User: The target is a PaaI family thioesterase from Lactococcus.

Target sequence: MTLIEQLDIQNLVLTPTGFTAQMPLGDFHAQPQGFLNGGATLAFAEVAAGMASNFLLDDKHFAVGQAVNGNHLNPTKAAGILFAQGLLLHKGGRTHVWELKFTDAREVLVAQATVTNAIVAKRYE

Starting binder sequence: ETLAETAARIERILDRVERFYGPDSPYARKARIMGQFVVEYPDDPEAPRFMARLERMLREVEREERQ

Structure prediction before any mutation:
Amino acid sequence: MTLIEQLDIQNLVLTPTGFTAQMPLGDFHAQPQGFLNGGATLAFAEVAAGMASNFLLDDKHFAVGQAVNGNHLNPTKAAGILFAQGLLLHKGGRTHVWELKFTDAREVLVAQATVTNAIVAKRYE
Amino acid sequence: ETLAETAARIERILDRVERFYGPDSPYARKARIMGQFVVEYPDDPEAPRFMARLERMLREVEREERQ
């Protein structure tokens, strides 16, 4: 089972300005004390923004994660659903920049992240 | 072609792709995401690109069924 499969990101919906997605939380996402592991949130950010960038690209290019930076703002238990909202801040020929906000079911802001994707040409002849 | 006709064509493509690859396959999930975008945002500049990608997926399925 891959990292992406283990994260269990669900319900990715594209919009003209970005996307939304969800991640049901369980033991895989927990730190030892049962709180959501901040690393799982950053992995969600990078994977979802990578998927979203790849939807925006033609089949001669793909997105590679270049940087992920985040702020963990409110602790939450590794239970329920973590909701992501992605906003495309910059759509360049060589770079996409995404801002993500993560909320729980009560709309509390759990985390914020910025993802920079490098846009790479596929090797073709 | 009307919006309703486009939505019906998209659903037919998605049904074919999902039957061939399985509805939970990564390929079928990508097709569903693109199809939903075209239906919801038909005037967005990305909509014709997604429609073209969906039609390529259908042609791939048709080619694979013949082989």

Advisor: All structures and binding outcomes here come from a prediction model, not from laboratory measurement.

User: The first variant makes M34→G and F37→T in the binder's second helix. M34 rests against target F55, and F37 against target L14, T15 and P16. What happens?

Advisor: Predicted affinity is far lower, and the model cannot place the binder with confidence. Glycine has no side chain and tends to destabilize helices, while threonine offers much less nonpolar surface than phenylalanine. Either could undermine the packing. The starting design remains the running best.

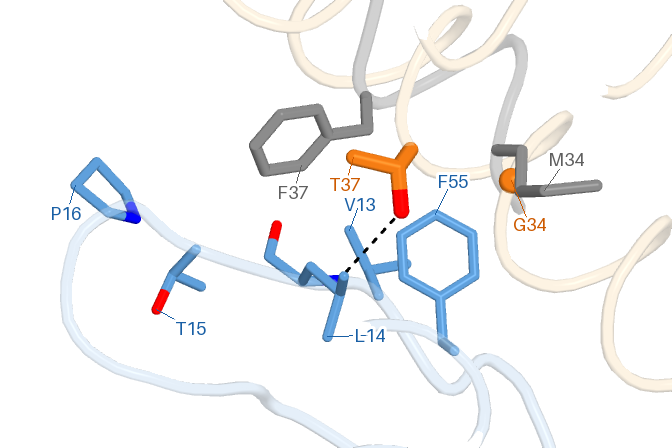
F37→T and M34→G beside target L14, T15, P16 and F55, with old side chains in gray, new ones in orange and target residues in blue. Only one of the repeated predictions is pictured each time, with dashes for its possible hydrogen bonds; the text follows the consensus of the predictions, so the two can differ.

User: What about R49→H with R53→K, in the third helix? R49 hydrogen-bonds to the backbone of target L56 and L57, and R53 to that of target F55.

Advisor: Predicted affinity rises sharply, and this becomes the running best. H49 now hydrogen-bonds to the backbone of target F55 and L56 and lies against L56, while K53 bonds to the backbone of target L57. A helix ends here on the target, and such ends typically expose carbonyl oxygens. The smaller donors may fit them better, though neither substitution can be credited alone.

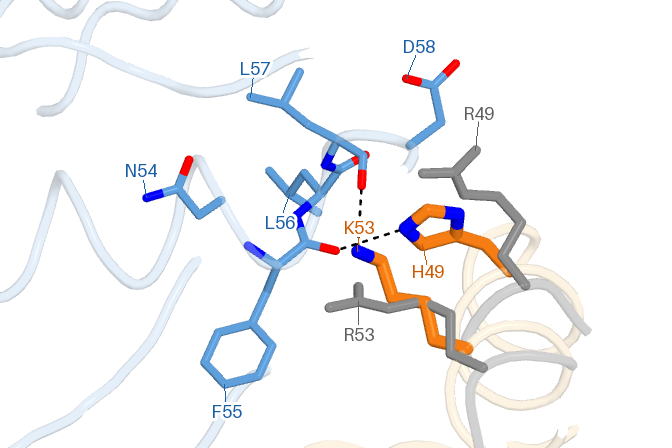
R49→H and R53→K with target residues N54 through D58.

User: From that design, take E46→N and H49→R. Binder E46 touches target L56 and forms a salt bridge with target K91, while H49 holds the backbone of target F55 and L56.

Advisor: This variant is inferior by the score, so both are dropped. N46 loses the salt bridge and only grazes target L56. R49 still contacts that leucine and bonds to the backbone of target F55 and L57. The cost may come from thinner contact at position 46, from trading a compact ring for a flexible arginine, or both.

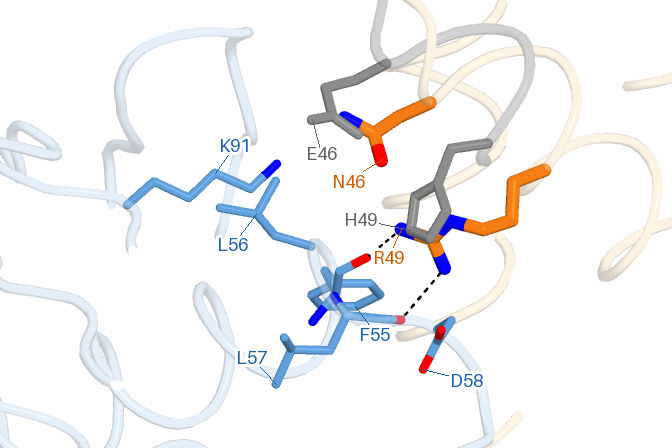
H49→R and E46→N near target F55, L56, L57 and K91.

User: How do H49→F and F50→M fare? H49 supplies those backbone hydrogen bonds, and its neighbor F50 sits against target L14 and F55.

Advisor: Predicted affinity falls steeply, and the running best stands. F49 lies along target L56, L57 and D58, but its ring cannot donate a hydrogen bond. M50 keeps the same partners as F50, with a more flexible side chain. Losing the backbone bonds is a plausible cause, although methionine may also fill its site less well.

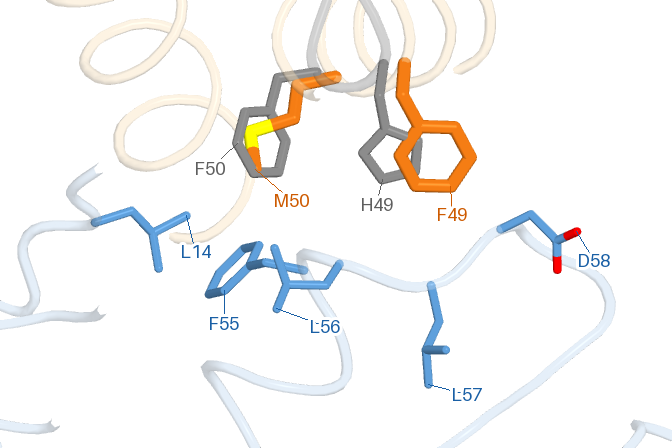
H49→F and F50→M beside target L14, F55, L56, L57 and D58.

User: Next come K30→Y, D44→I and K53→V. Binder K30 leans on target F55, D44 in a loop touches target P16, and K53 bonds to the backbone of target L57.

Advisor: The combination is predicted to be very harmful and is discarded. No reliable binding arrangement emerges, so the reasons are guesses. Valine cannot make the lysine's hydrogen bond, tyrosine may crowd target F55, and isoleucine could disturb the turn leading into the binder's third helix.

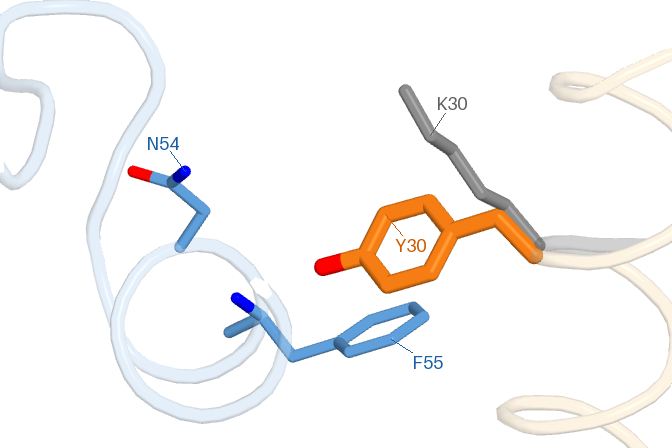
K30→Y near target N54 and F55, with the variant overlaid on the earlier design's pose.

User: And Y41→M with H49→Y? Y41, in the binder's loop, covers target T15 and P16, and H49 bonds to the backbone of target F55 and L56.

Advisor: Predicted affinity is much lower, so neither is kept. The model is again unsure where the binder sits. Aromatic rings often stack well on proline, which methionine cannot mimic. Tyrosine at 49 can donate a hydrogen bond, but probably from too far out to replace histidine.

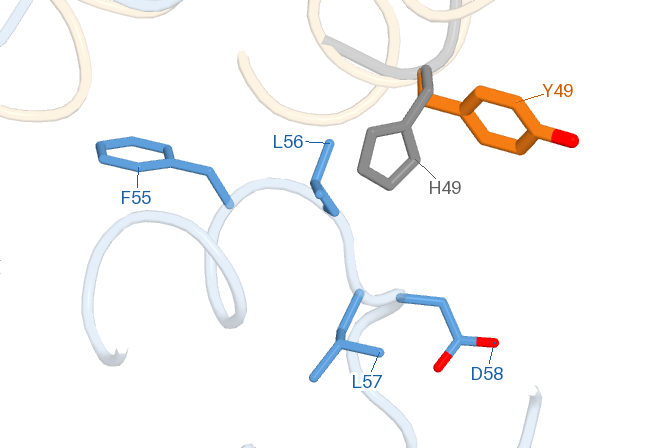
H49→Y near target F55 through D58, superimposed on the earlier design's pose.

User: What do E11→A, M34→L and M51→L do? Binder M34 contacts target F55, whereas binder E11 and M51 have no lasting contact with the target.

Advisor: Predicted affinity falls, and the running best is unchanged. L34 still meets target F55. Binder R29 gains a hydrogen bond to the backbone of target I9, and binder F50 picks up contact with target L56 as H49 stops packing there. These shifts suggest a small repositioning, but they do not explain the decline.

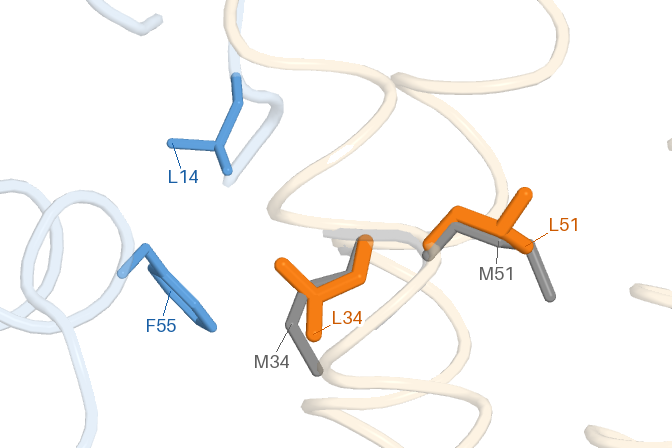
M34→L and M51→L on the binder, with target L14 and F55.

User: Consider I33→Y, F37→H and F50→Y. Binder I33 nestles against target L12, L14 and F55, F37 covers target L14 through P16, and F50 meets target L14 and F55.

Advisor: This variant is far inferior by the score and is set aside. It yields no dependable model of the complex. Each substitution puts a polar group next to target L14, and tyrosine adds considerable bulk at 33. Burying polar atoms without partners is costly, so this patch probably prefers nonpolar side chains.

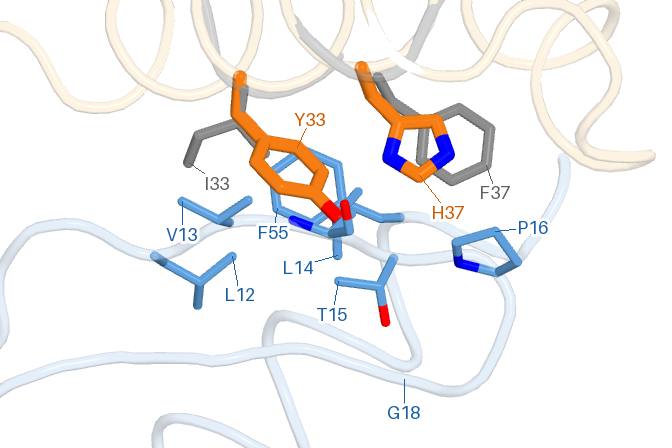
I33→Y and F37→H near target L12 through P16 and F55, laid over the earlier design's pose.

User: What about L3→P, Y27→K and E46→L? Binder L3 and Y27, in the first and second helices, make no steady target contact. E46 touches target L56 and pairs with target K91.

Advisor: Predicted affinity is higher, and all three carry forward into the new running best. L46 lies against target L56, while P3 and K27 stay out of the interface. The salt bridge is gone, as is the packing of H49 on target L56, so neither appears essential. A leucine against a leucine may be worth more than an exposed charge pair, but the other substitutions could contribute through the binder's fold.

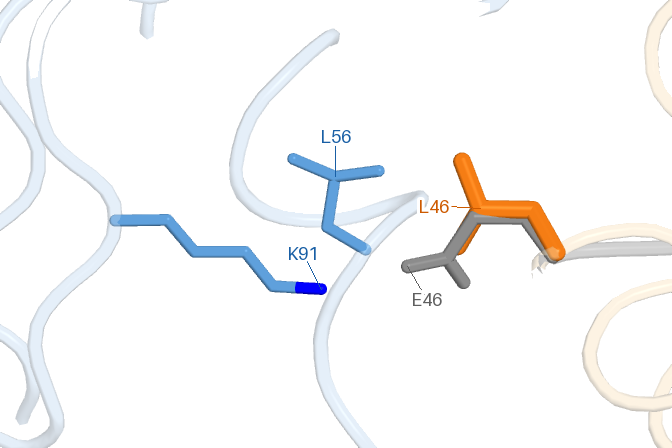
E46→L beside target L56 and K91.

User: Building on that, how do R19→G and K30→N compare? Binder R19, in the first helix, has no stable target contact, and K30 rests on target F55.

Advisor: The pair is predicted to be harmless but brings no clear gain, so it is not adopted. N30 still touches target F55, and G19 stays off the target. That contact seems to need neither the length nor the charge of lysine.

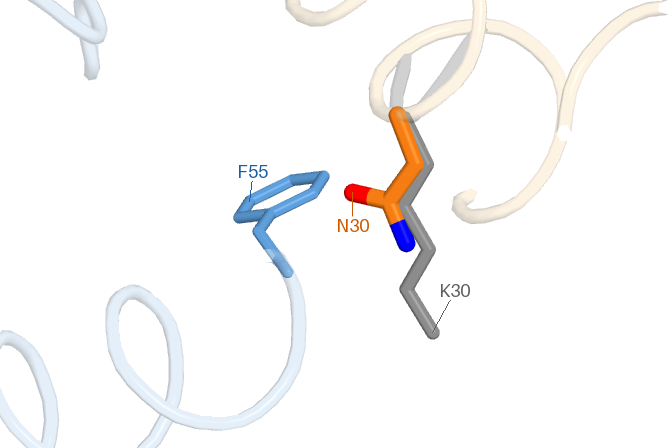
K30→N next to target F55.

User: Suppose K30→N comes with E1→M instead. K30 again starts against target F55, and E1, at the binder's tip, has no regular partner on the target.

Advisor: Predicted affinity is about the same, and the running best stays. N30 keeps the contact with target F55, and M1 makes no lasting one. The terminus probably lies too far from the interface to matter.

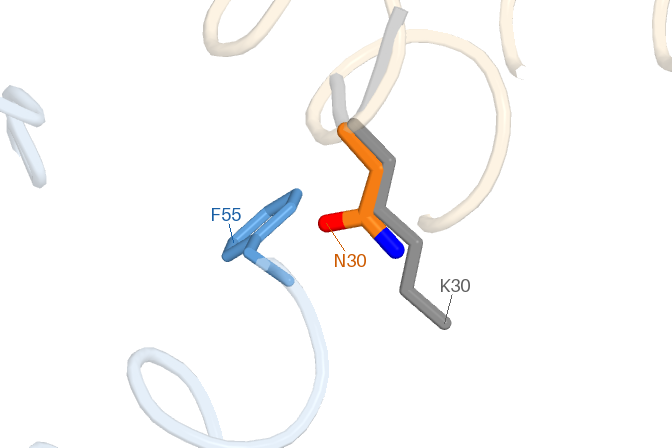
K30→N and the neighboring target residue F55.

User: And E1→M, P26→R and K30→N together? Binder P26, early in the second helix, lacks steady target contact, as does E1, while K30 touches target F55.

Advisor: Predicted affinity barely moves, so these are left behind too. R26 just brushes target I4 and M51, N30 stays on target F55, and M1 remains uninvolved. The arginine's contact is probably too glancing to add anything.

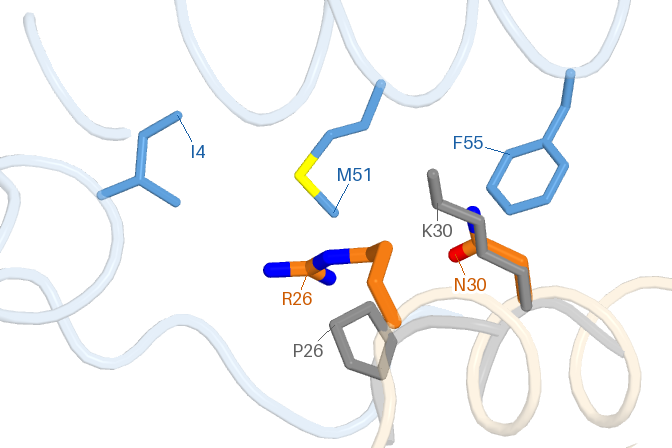
K30→N and P26→R with target I4, M51 and F55.

User: What happens with I33→V and H49→W? Binder I33 contacts target L12, L14 and F55, and H49 bonds to the backbone of target F55 and L56.

Advisor: Predicted affinity falls a long way, and both are rejected. V33 keeps the same partners, but W49 rests on target D58 without the backbone bonds. Binder R56 also loses a salt bridge with target D59. Binder Q36 gains contact with target V13, and K53 a bond to the backbone of target F55, evidently without compensating. Tryptophan may be too bulky for the histidine's niche, though the smaller valine could also loosen the packing.

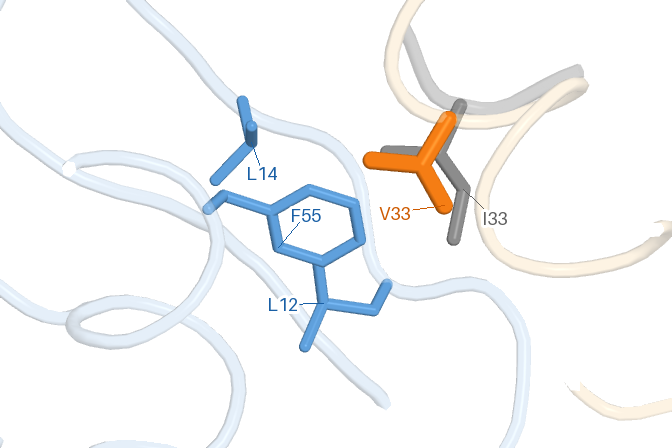
I33→V against target L12, L14 and F55.

User: Take H49→R, F50→Y and K53→R. Binder H49 and K53 hydrogen-bond to the target backbone from F55 to L57, and F50 lies on target L14 and F55.

Advisor: The set is predicted to be strongly harmful and is not retained. The binder's placement becomes uncertain. Restoring both arginines reverses an earlier large gain, which likely accounts for some of the loss. The hydroxyl of Y50 may also sit badly among nonpolar target residues.

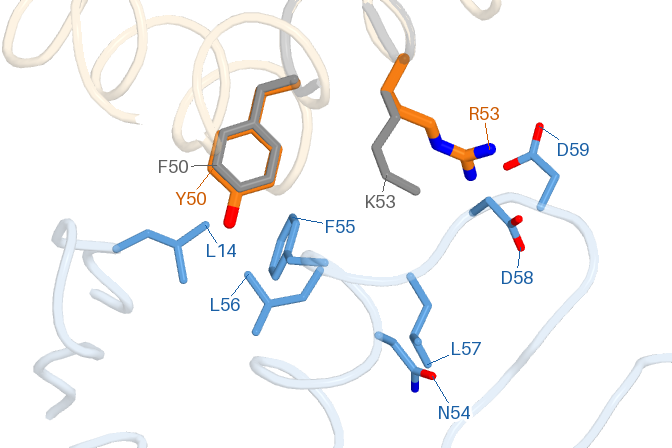
K53→R and F50→Y near target L14 and N54 through D59, overlaid on the earlier design's pose.

User: How about H49→Y with K53→V? H49 bonds to the backbone of target F55 and L56, and K53 to that of target L57.

Advisor: Predicted affinity is far lower, leaving the running best in place. The model settles on no trustworthy pose. Valine has no side-chain donor and tyrosine's lies farther out than histidine's, so the binder probably loses its hold on this stretch of backbone.

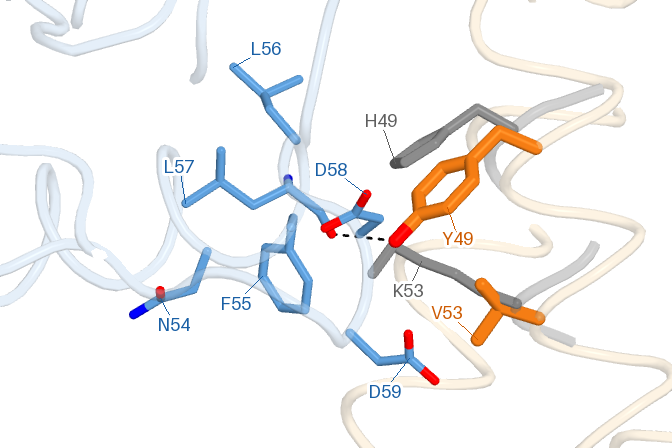
H49→Y and K53→V with target N54 through D59.

User: What of F37→W and L46→Y? Binder F37 lies across target L14, T15 and P16, and L46 against target L56.

Advisor: By the score this is greatly inferior, and neither substitution is kept. No convincing complex is predicted. Both side chains grow, so crowding at either site could keep the surfaces from meeting.

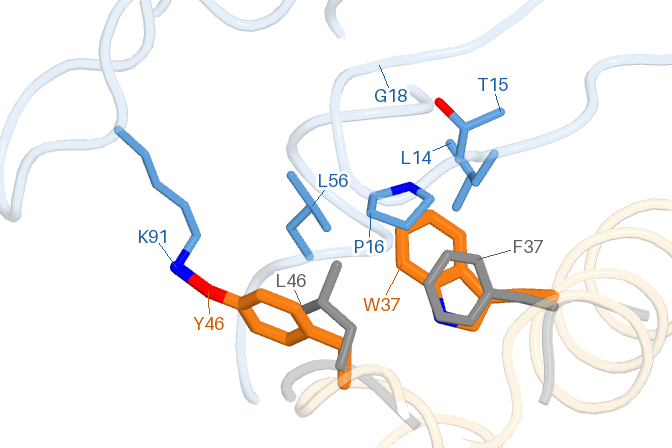
F37→W and L46→Y near target L14, T15, P16, L56 and K91.

User: Which design is best overall?

Advisor: The one carrying L3→P, Y27→K, E46→L, R49→H and R53→K. Its predicted affinity is far higher than the starting design's, and its interface is modelled with confidence.

Final binder sequence: ETPAETAARIERILDRVERFYGPDSPKARKARIMGQFVVEYPDDPLAPHFMAKLERMLREVEREERQ

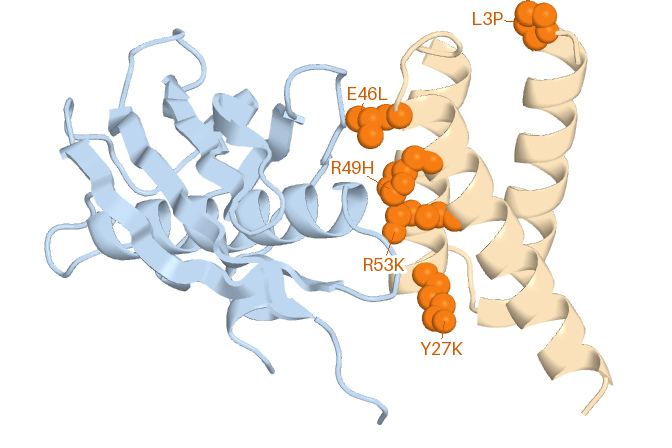
The whole final complex, with the target in pale blue, the binder in pale orange and side chains that differ from the start as orange spheres.

User: What does this target want from a binder?

Advisor: The predictions favor a nonpolar core of binder I33, M34, F37 and F50 over target L12, L14 and F55. Binder F37, Y41 and D44 cover target P16, and leucine at 46 suits target L56, with no salt bridge to target K91 required. They also favor hydrogen-bond donors aimed at the target backbone from F55 to L57, with histidine at 49 and lysine at 53 the best pairing tried. Binder R56 adds a salt bridge to target D59, and position 30 accepts lysine or asparagine.

Because substitutions always come in groups, individual preferences remain inferences. Still, the predictions argue against polar groups or marked size changes in the core, larger aromatic rings at 46 or 49, and giving up the donor at 53.